Designing a minibinder against an aspartate/glutamate racemase family protein

The target was an aspartate/glutamate racemase family protein from Chloroflexota.

Target sequence: MTRKVGMVHTVERLIPMWDELAEEMMPGTEVVHLVDEGLLKEIVAGGELTEERVSRLASLASAAEASGAEAIMLTCSTIGPAVDTAKESVDVPFLKVDEAMADQAVQLGPRIGVIATLHTTLTPTSDLVRARASTQGREVQVETVLCQGAFEALGAGDTDTHDSIVIDRLKELMDRVDVVVLAQATMARVADLISDEDKVVPILSSPRLGVERLRSVVAGE

Starting binder sequence: QIKLTKEQIYDLIFEVMFEEYEENPKIEEPEAIEWFKKLGEMYENGASPEELREFYLKFMEFAKSR

Modelled complex:
Amino acid sequence: MTRKVGMVHTVERLIPMWDELAEEMMPGTEVVHLVDEGLLKEIVAGGELTEERVSRLASLASAAEASGAEAIMLTCSTIGPAVDTAKESVDVPFLKVDEAMADQAVQLGPRIGVIATLHTTLTPTSDLVRARASTQGREVQVETVLCQGAFEALGAGDTDTHDSIVIDRLKELMDRVDVVVLAQATMARVADLISDEDKVVPILSSPRLGVERLRSVVAGE
Amino acid sequence: QIKLTKEQIYDLIFEVMFEEYEENPKIEEPEAIEWFKKLGEMYENGASPEELREFYLKFMEFAKSR
């Protein structure tokens, strides 16, 4: 019997990355992908994460469960809060992509830095870190950093300037915290440009840790 | 039923506009940079969620016209 997991996406473009991670970390496990690219556009247009929109997310999760998925992961950090409601519609575990990363950050804390090049992930990631700290009964101090100018540089095709800004902000943040949380998985490549000697605290990213937790839940660990 | 803060609405607008830019090869980089700079300026200057949404809709019309 082939084990199956579900991944729920708001962006189709990143599915190949998730398939690559699942093949590496969960070989022989079937991944069913469910995508709703219109969901974020509708939330923006209506200004709310309404019951109807949460119900659409829940319906994707239910479809994955009905297909035989033993666990489900939402891969979008921006609407992660909807999982708390939507998981009531399924019997299998329904995970937020960055939850394992947040749990590990809390364990490594108490001073936790959350860093991004885009605003879209800072608030949900920092709120999740604080929520996981509360669940574990731990007090944490969360500092958020936006790498101003990095997005503009990348949009102009100037990868060197993008990387330089991110590295500078990372190095400054590492001096003030016990652990850094990357709110965007794409920043992991840039963090890897920092020498091991200069990585004075752990730097965590969500895709690998998210897939690791998905694997653990399916295995019953 | 989940109420979004002003910050969360801004973040969603940014994300949706960014994905539209990424998926539309007809939008030139300098054009996109100007749209994102203006969005950021509006947010920093205290634009309401309604004003940000109106700006988002203008971007989507621009993207469609390309």

All structures and binding effects described here were predicted by computer, and none was measured in a lab.

The first variant was I13S, in the binder's first helix, where Ile13 rested against target Val44. Its predicted binding was stronger than that of the starting design, so it became the running best. Ser13 only grazed Val44, while binder Leu4 gained contact with target Ile43 and a backbone hydrogen bond to target Gly47. Some packing on target Leu49 and Ala45 was lost. The smaller side chain may have let the binder's N-terminal loop settle differently.

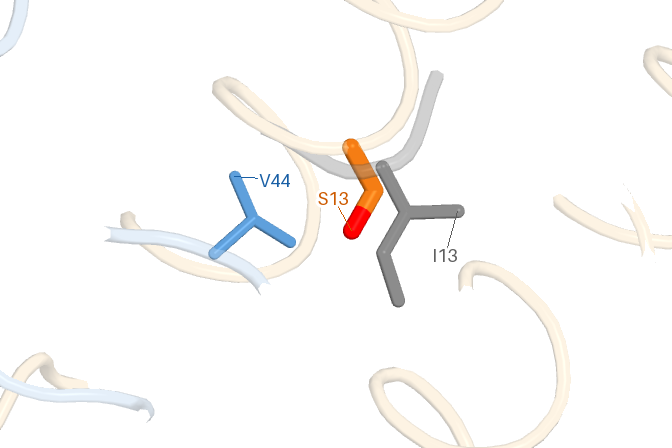
I13S beside target Val44, with the old side chain in gray, the new one in orange and the target's residues in blue. Only one of the repeated predictions is pictured each time, with dashes for its possible hydrogen bonds; the description keeps to bonds found in a majority of the models.

I2F and L4F changed that loop. Ile2 made a backbone hydrogen bond to target Leu49, and Leu4 lay against target Ile43, Gly47 and Glu48. The pair was predicted to underperform the running best and was dropped. Both phenylalanines kept their backbone bonds, but Phe4 stopped packing against Gly47, and the binder's first helix lost contacts with target Thr78, Val11 and Arg13. The bulky rings may have nudged the helix out of place.

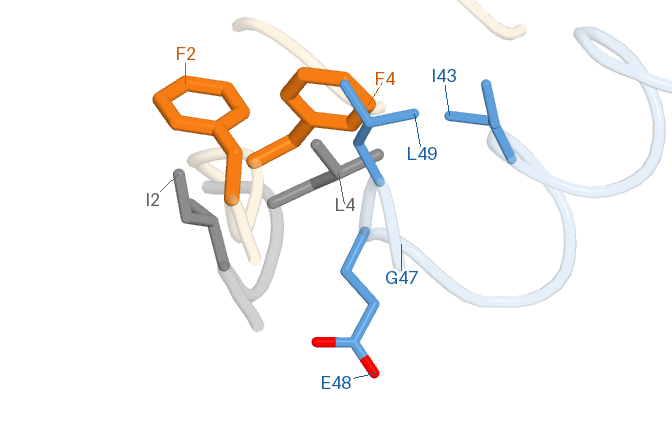
I2F and L4F near target Ile43, Gly47, Glu48 and Leu49, with the old binder laid onto the new pose.

E15M came with G40I. Glu15, in the first helix, touched target Leu40 and hydrogen-bonded to target Thr78, while Gly40, in the second, had no consistent partner. The model estimated that these swaps boosted binding, and both were kept. Met15 only brushed target Leu40, Leu118 and Phe151, Ile40 reached target Glu152, and binder Asp11 gained a bond to the backbone of target Thr120. Removing a charge from greasy surroundings and adding packing are both plausible causes, and this variant could not separate them.

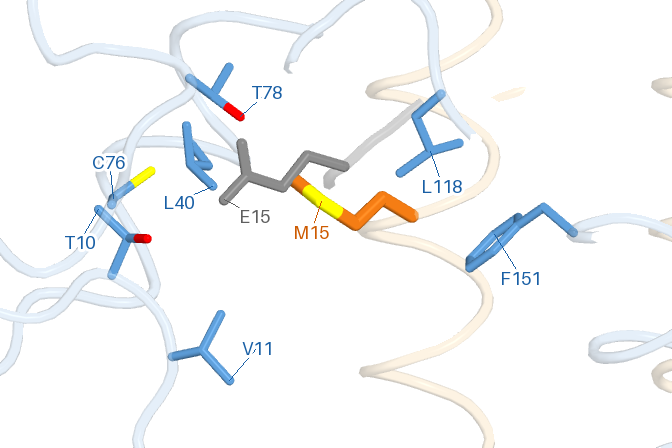
E15M among target residues including Leu40, Thr78, Leu118 and Phe151.

D11E lengthened an acid in the first helix. Asp11 lay against target Leu118, His119 and Thr120 and hydrogen-bonded to the backbone of the latter two. Computed binding was stronger than that of the running best, and the swap was carried forward. Glu11 kept the same contacts, and binder Glu7 gained a hydrogen bond to His119. Carboxylates pair well with backbone NH groups, and the extra methylene perhaps allowed a more relaxed geometry.

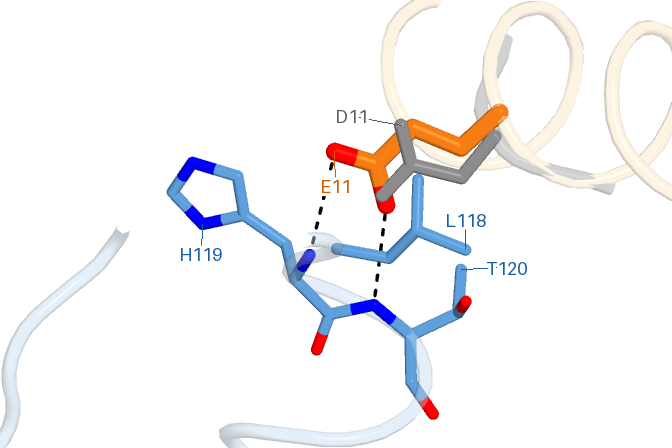
D11E beside target Leu118, His119 and Thr120.

L4R and Y56I changed the loop and the third helix. Leu4 sat against target Ile43 and Gly47, while Tyr56 covered target Val44 and Ala45 and hydrogen-bonded to the backbone of target Lys41. In the prediction, this pair fell far short of the running best and was discarded. The binder could not be placed reliably, so there were no new contacts to read. A charge beside Ile43, the loss of the aromatic ring, or both could have disrupted packing along this target helix.

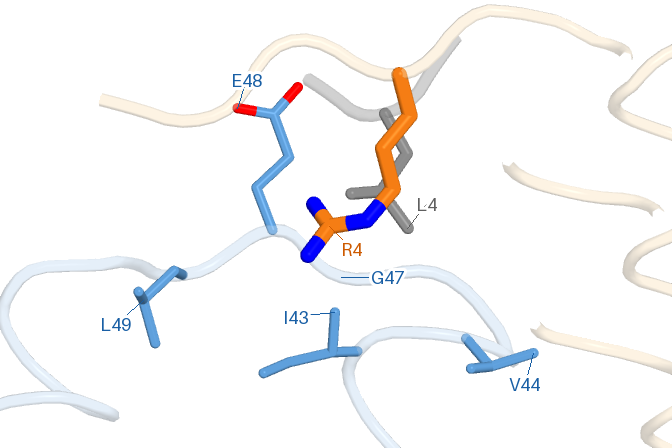
L4R with target Ile43, Val44, Gly47, Glu48 and Leu49.

E20I replaced a first-helix glutamate that formed a salt bridge with target Lys41. The model estimated that it diminished binding, so Glu20 stayed. Ile20 still touched the lysine but could not pair with its charge. Because this swap came alone, it is fairly direct evidence that the salt bridge was worth more than nonpolar contact here.

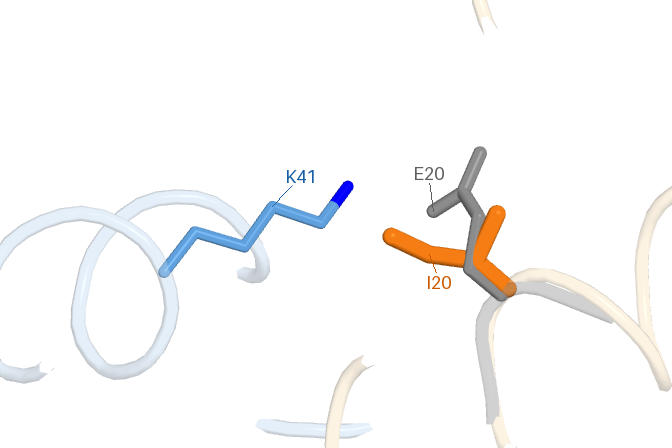
E20I next to target Lys41.

F59Y added a hydroxyl to Phe59, a third-helix residue with no lasting target contact. Predicted binding was on par with that of the running best, and the swap was not adopted. Tyr59 did not engage the target either, which probably explains why it mattered so little.

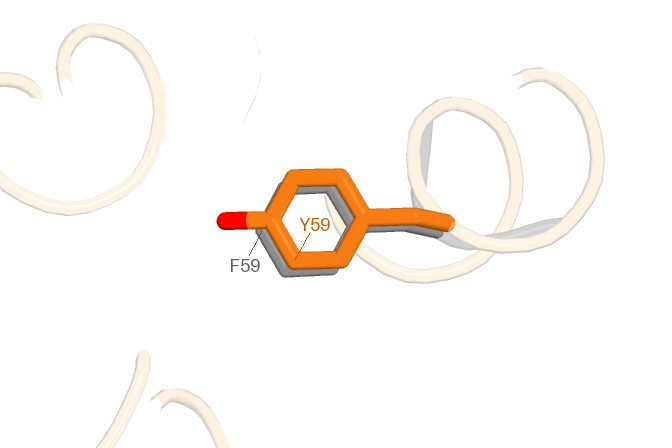
F59Y, with no target residue near enough to be drawn.

M15W and E23I were both in the first helix. Met15 lightly touched target Leu40, Thr78, Leu118 and Phe151, and Glu23 lay against target Arg13, near the like charge of target Glu37. The combination was computed to underperform the running best and was set aside. Neither new side chain held a steady contact with the target. Tryptophan may have been too large and rigid for the space that methionine occupied, though the lost contact with Arg13 could also have contributed.

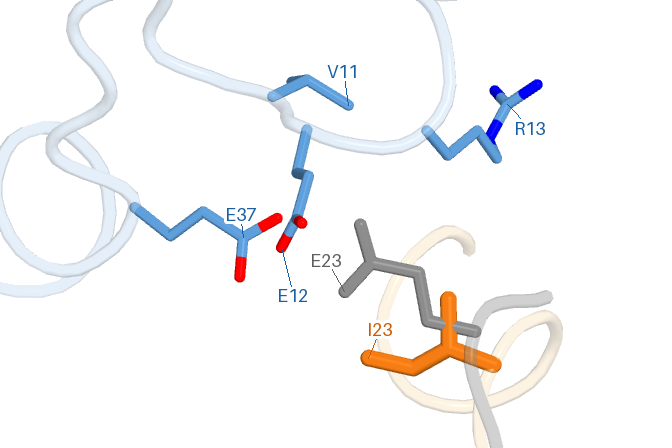
E23I with target Val11, Glu12, Arg13 and Glu37.

Q1S was paired with L57I. Gln1, at the binder's N-terminus, touched target Thr50, and Leu57, in the third helix, just reached target Ala45. By the model's estimate binding improved, and both swaps joined the running best. Ser1 hydrogen-bonded to target Glu48, binder Lys3 also met Glu48, and Ile57 sat more fully against Ala45. A short hydroxyl suits a nearby carboxylate, and isoleucine's branching may have fitted better, so either swap could be responsible.

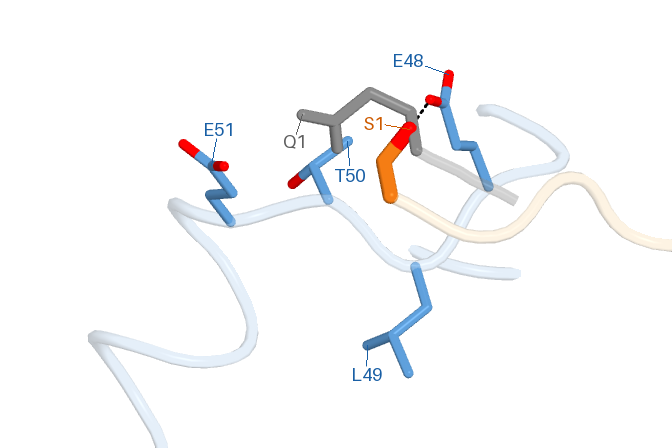
Q1S near target Glu48, Leu49, Thr50 and Glu51.

The next variant combined F14S and Y56F. Phe14, in the first helix, lay on target Phe151 and Gly155, while Tyr56 still touched target Val44 and Ala45 and bonded to the backbone of target Lys41. Predicted binding was far weaker than that of the running best, and the variant was dropped. Ser14 only skimmed target Thr120, and binder Glu7 lost hold of target His119. Phe56 kept its packing without the hydrogen bond. Uncovering the hydrophobic Phe151 seemed the likelier cause.

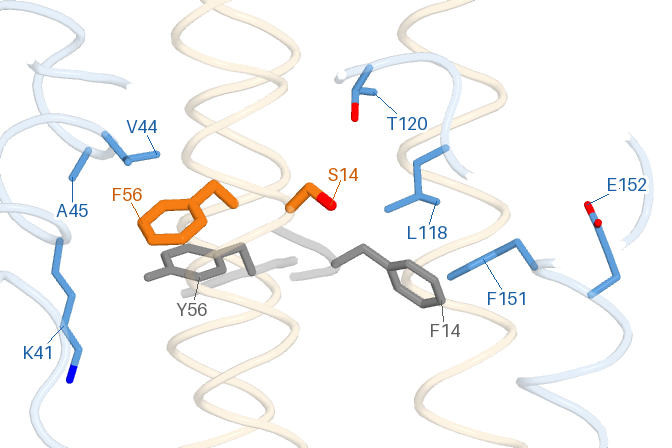
F14S and Y56F with target residues including Lys41, Val44, Ala45, Thr120 and Phe151.

F14M, A32Y and Y56F changed the same Phe14 and Tyr56, with the contacts just described, plus Ala32, a second-helix residue with no regular target contact. This set was predicted to outperform the running best, and all three swaps were kept. Met14 lay against target Phe151 and Glu152, Tyr32 hydrogen-bonded to the backbone of target Gly155, and Phe56 touched target Lys41, Val44 and Ala45. Binder Phe18 and Phe36 also closed onto Phe151. Since Y56F appeared in both variants, the previous loss probably came from Ser14, although no single swap can be credited with this gain.

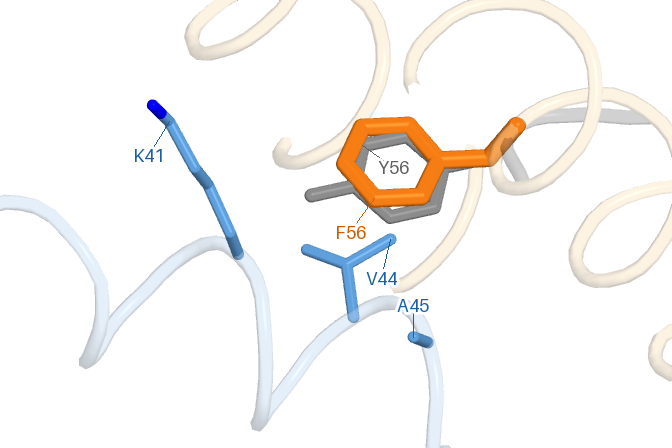
Y56F beside target Lys41, Val44 and Ala45.

M15L, F18W and R53S came together. In the first helix, Met15 touched target Leu118, and Phe18 touched target Phe151, Leu154 and Gly155. In the third, Arg53 hydrogen-bonded to the backbone of target Ala45. The model estimated reduced binding, so none was retained. Leu15 met Phe151 instead of Leu118, Trp18 lost Gly155, and Ser53 bonded to the backbone of target Val44. Binder Val16 also came off target Leu40. The fit may have been poorer overall, but the contacts identified no clear culprit.

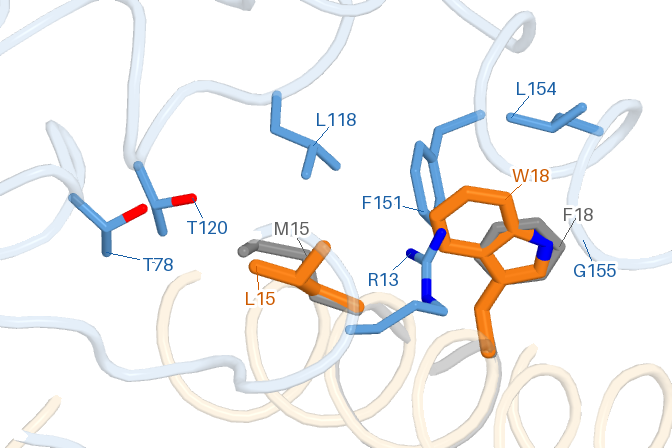
M15L and F18W with target residues including Leu118, Phe151, Leu154 and Gly155.

E23N removed the charge from Glu23, which touched target Arg13 and sat close to target Glu37. Modelled binding was level with that of the running best, which stayed unchanged. Asn23 kept the Arg13 contact without the repulsion from Glu37, suggesting that this repulsion had cost little.

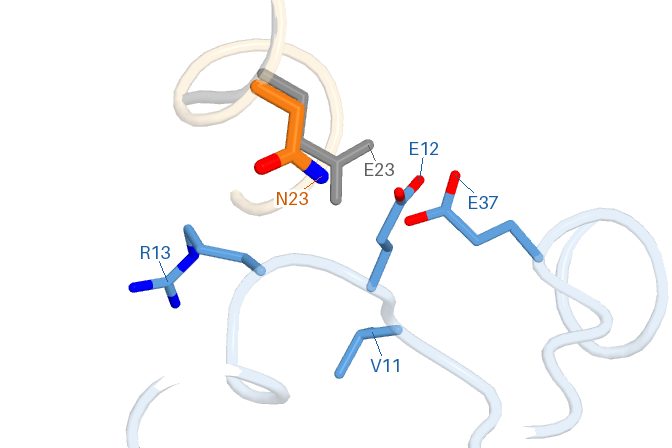
E23N near target Val11, Glu12, Arg13 and Glu37.

E23R reversed that same charge beside target Arg13 and Glu37, and K64A trimmed a third-helix lysine with no steady partner on the target. The pair was predicted to match the running best and was not taken up. Arg23 formed a salt bridge with Glu37 but came near the positive target Lys41, while Ala64 stayed out of contact. Among such mixed charges, attraction and repulsion may have cancelled.

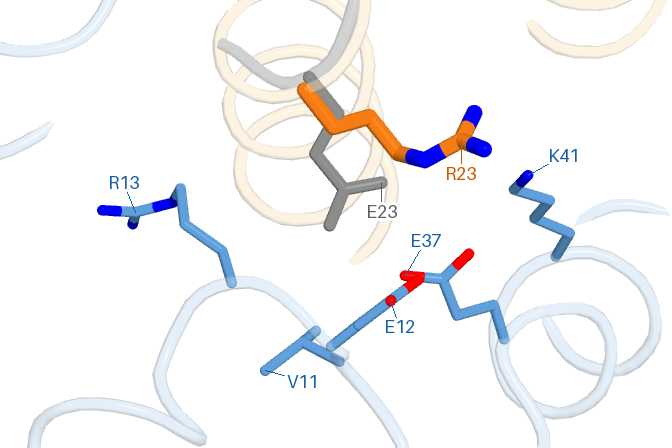
E23R with target Val11, Glu12, Arg13, Glu37 and Lys41.

S13W was combined with F36K. Ser13 grazed target Val44, while Phe36, in the second helix, spread across target Phe151, Glu152, Gly155 and Ala156. The model estimated a large drop in binding, and both swaps were rejected. Trp13 still hardly reached Val44, and Lys36 traded the ring's packing for a hydrogen bond to the Gly155 backbone. Binder Tyr10 and Met14 also lost contacts with Glu152. Losing the broad aromatic surface probably hurt, though the bulk of Trp13 may have shared the blame.

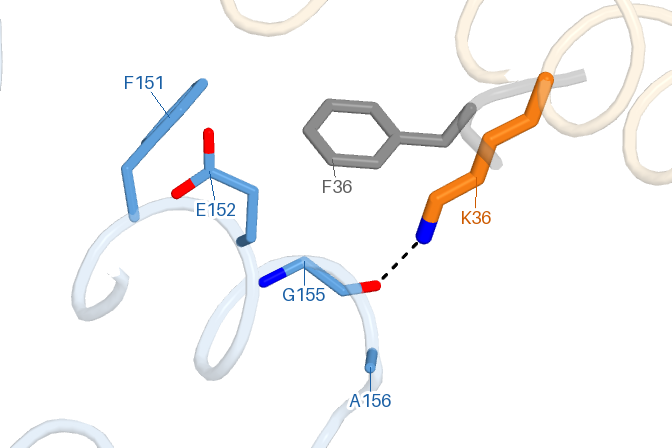
F36K beside target Phe151, Glu152, Gly155 and Ala156.

E7I replaced Glu7, which touched and hydrogen-bonded to target His119 from the first helix. Expected binding was about equal to that of the running best, so Glu7 remained. Ile7 kept the contact without the bond, binder Met15 gained target Phe151, and binder Val16 lost target Leu40. The hydrogen bond appeared dispensable, at least with the packing preserved.

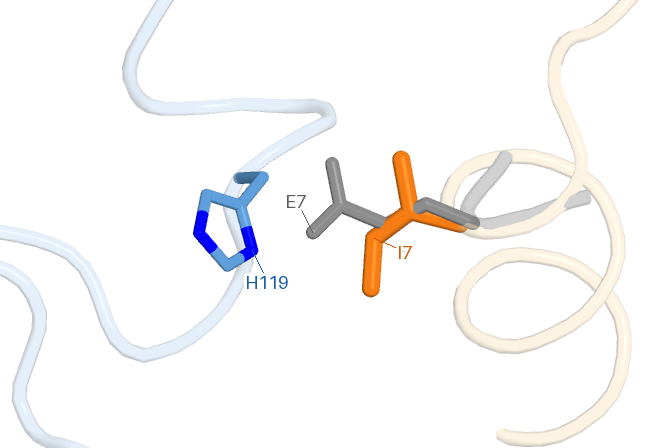
E7I next to target His119.

I9R, E11I and M14E all fell in the first helix. Ile9 brushed target Val44, Glu11 hydrogen-bonded to target His119 and Thr120, and Met14 lay on target Phe151 and Glu152. The set was predicted to underperform the running best by a wide margin and was discarded. No dependable bound structure emerged. Isoleucine's side chain cannot make Glu11's hydrogen bonds, and Glu14 would bring an acid up to Phe151 and Glu152, so both were suspects, but Arg9 could not be cleared.

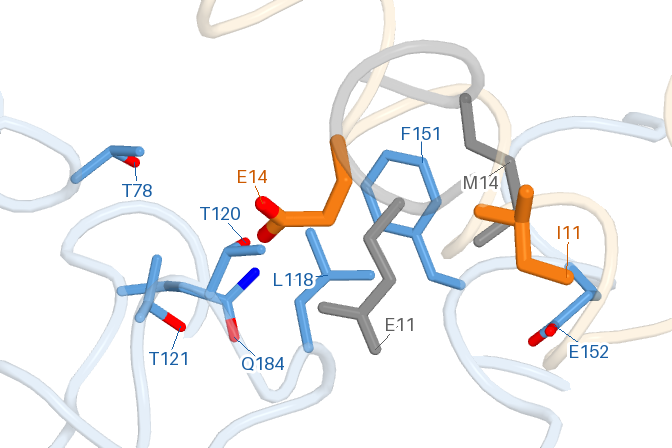
E11I and M14E laid onto the earlier design's pose, near target residues including Leu118, Thr120, Phe151 and Glu152.

M14Q, K37M and R53D placed one swap in each helix. Met14 touched target Phe151 and Glu152, Lys37 touched target Ala156, and Arg53 bonded to the backbone of target Ala45. The model estimated that binding fell sharply, and the running best stood. Gln14 left Phe151 to hydrogen-bond with target Thr120, Met37 only grazed Glu152, and Asp53 scarcely reached target Val44 and Ala45. Binder Glu7 also lost target His119. As with Ser14, a polar residue seemed a poor partner for Phe151. Aspartate also cannot donate arginine's hydrogen bond, so the damage may have been shared.

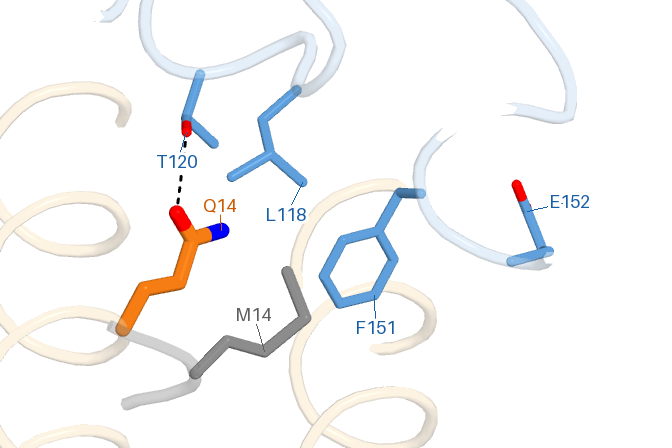
M14Q with target Leu118, Thr120, Phe151 and Glu152.

The best design overall carried Q1S, D11E, I13S, F14M, E15M, A32Y, G40I, Y56F and L57I. It was predicted to bind far better than the start, with a confidently modelled interface.

Final binder sequence: SIKLTKEQIYELSMMVMFEEYEENPKIEEPEYIEWFKKLIEMYENGASPEELREFFIKFMEFAKSR

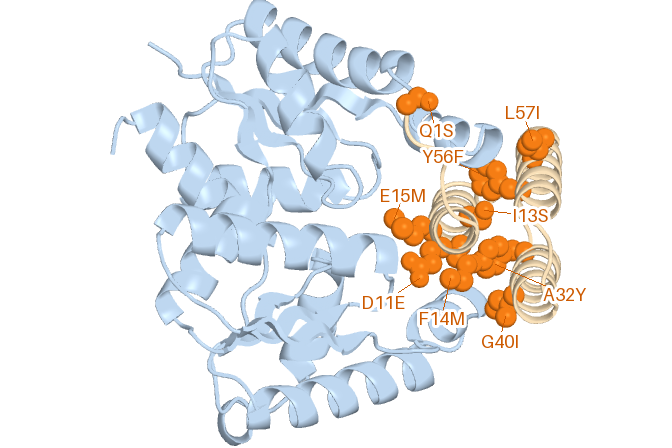
The whole final complex, with the target in pale blue, the binder in pale orange and the side chains that differ from the start as orange spheres.

The predictions favored hydrophobic cover over the target surface from Phe151 to Ala156, supplied by binder Met14, Phe18 and Phe36, with Tyr32 and Ile40 alongside. Along the target stretch from Leu40 to Gly47, they favored nonpolar contacts from binder Leu4, Val16, Phe56 and Ile57, with a small residue at binder position 13. Flexible methionine was the preferred residue at binder position 15, though it was only ever compared alongside other swaps.

The favored polar contacts were binder Glu11 against the backbone of target His119 and Thr120, and binder Glu20 against target Lys41. The best model also paired binder Glu19 with target Arg13, binder Arg53 with the backbone of target Ala45, binder Ser1 with target Glu48, and the binder's loop backbone with target Gly47 and Leu49. Binder positions 7, 23, 59 and 64 each accepted a change with little predicted effect.

The predictions argued most clearly against a polar or charged residue at binder position 14 and against giving up the acid at position 20. Variants with several swaps also cautioned against rings at binder positions 2 and 4, a charge at 4 or 36, a nonpolar residue at 11, tryptophan at 13, 15 or 18, and losing Arg53 or the aromatic ring at 56.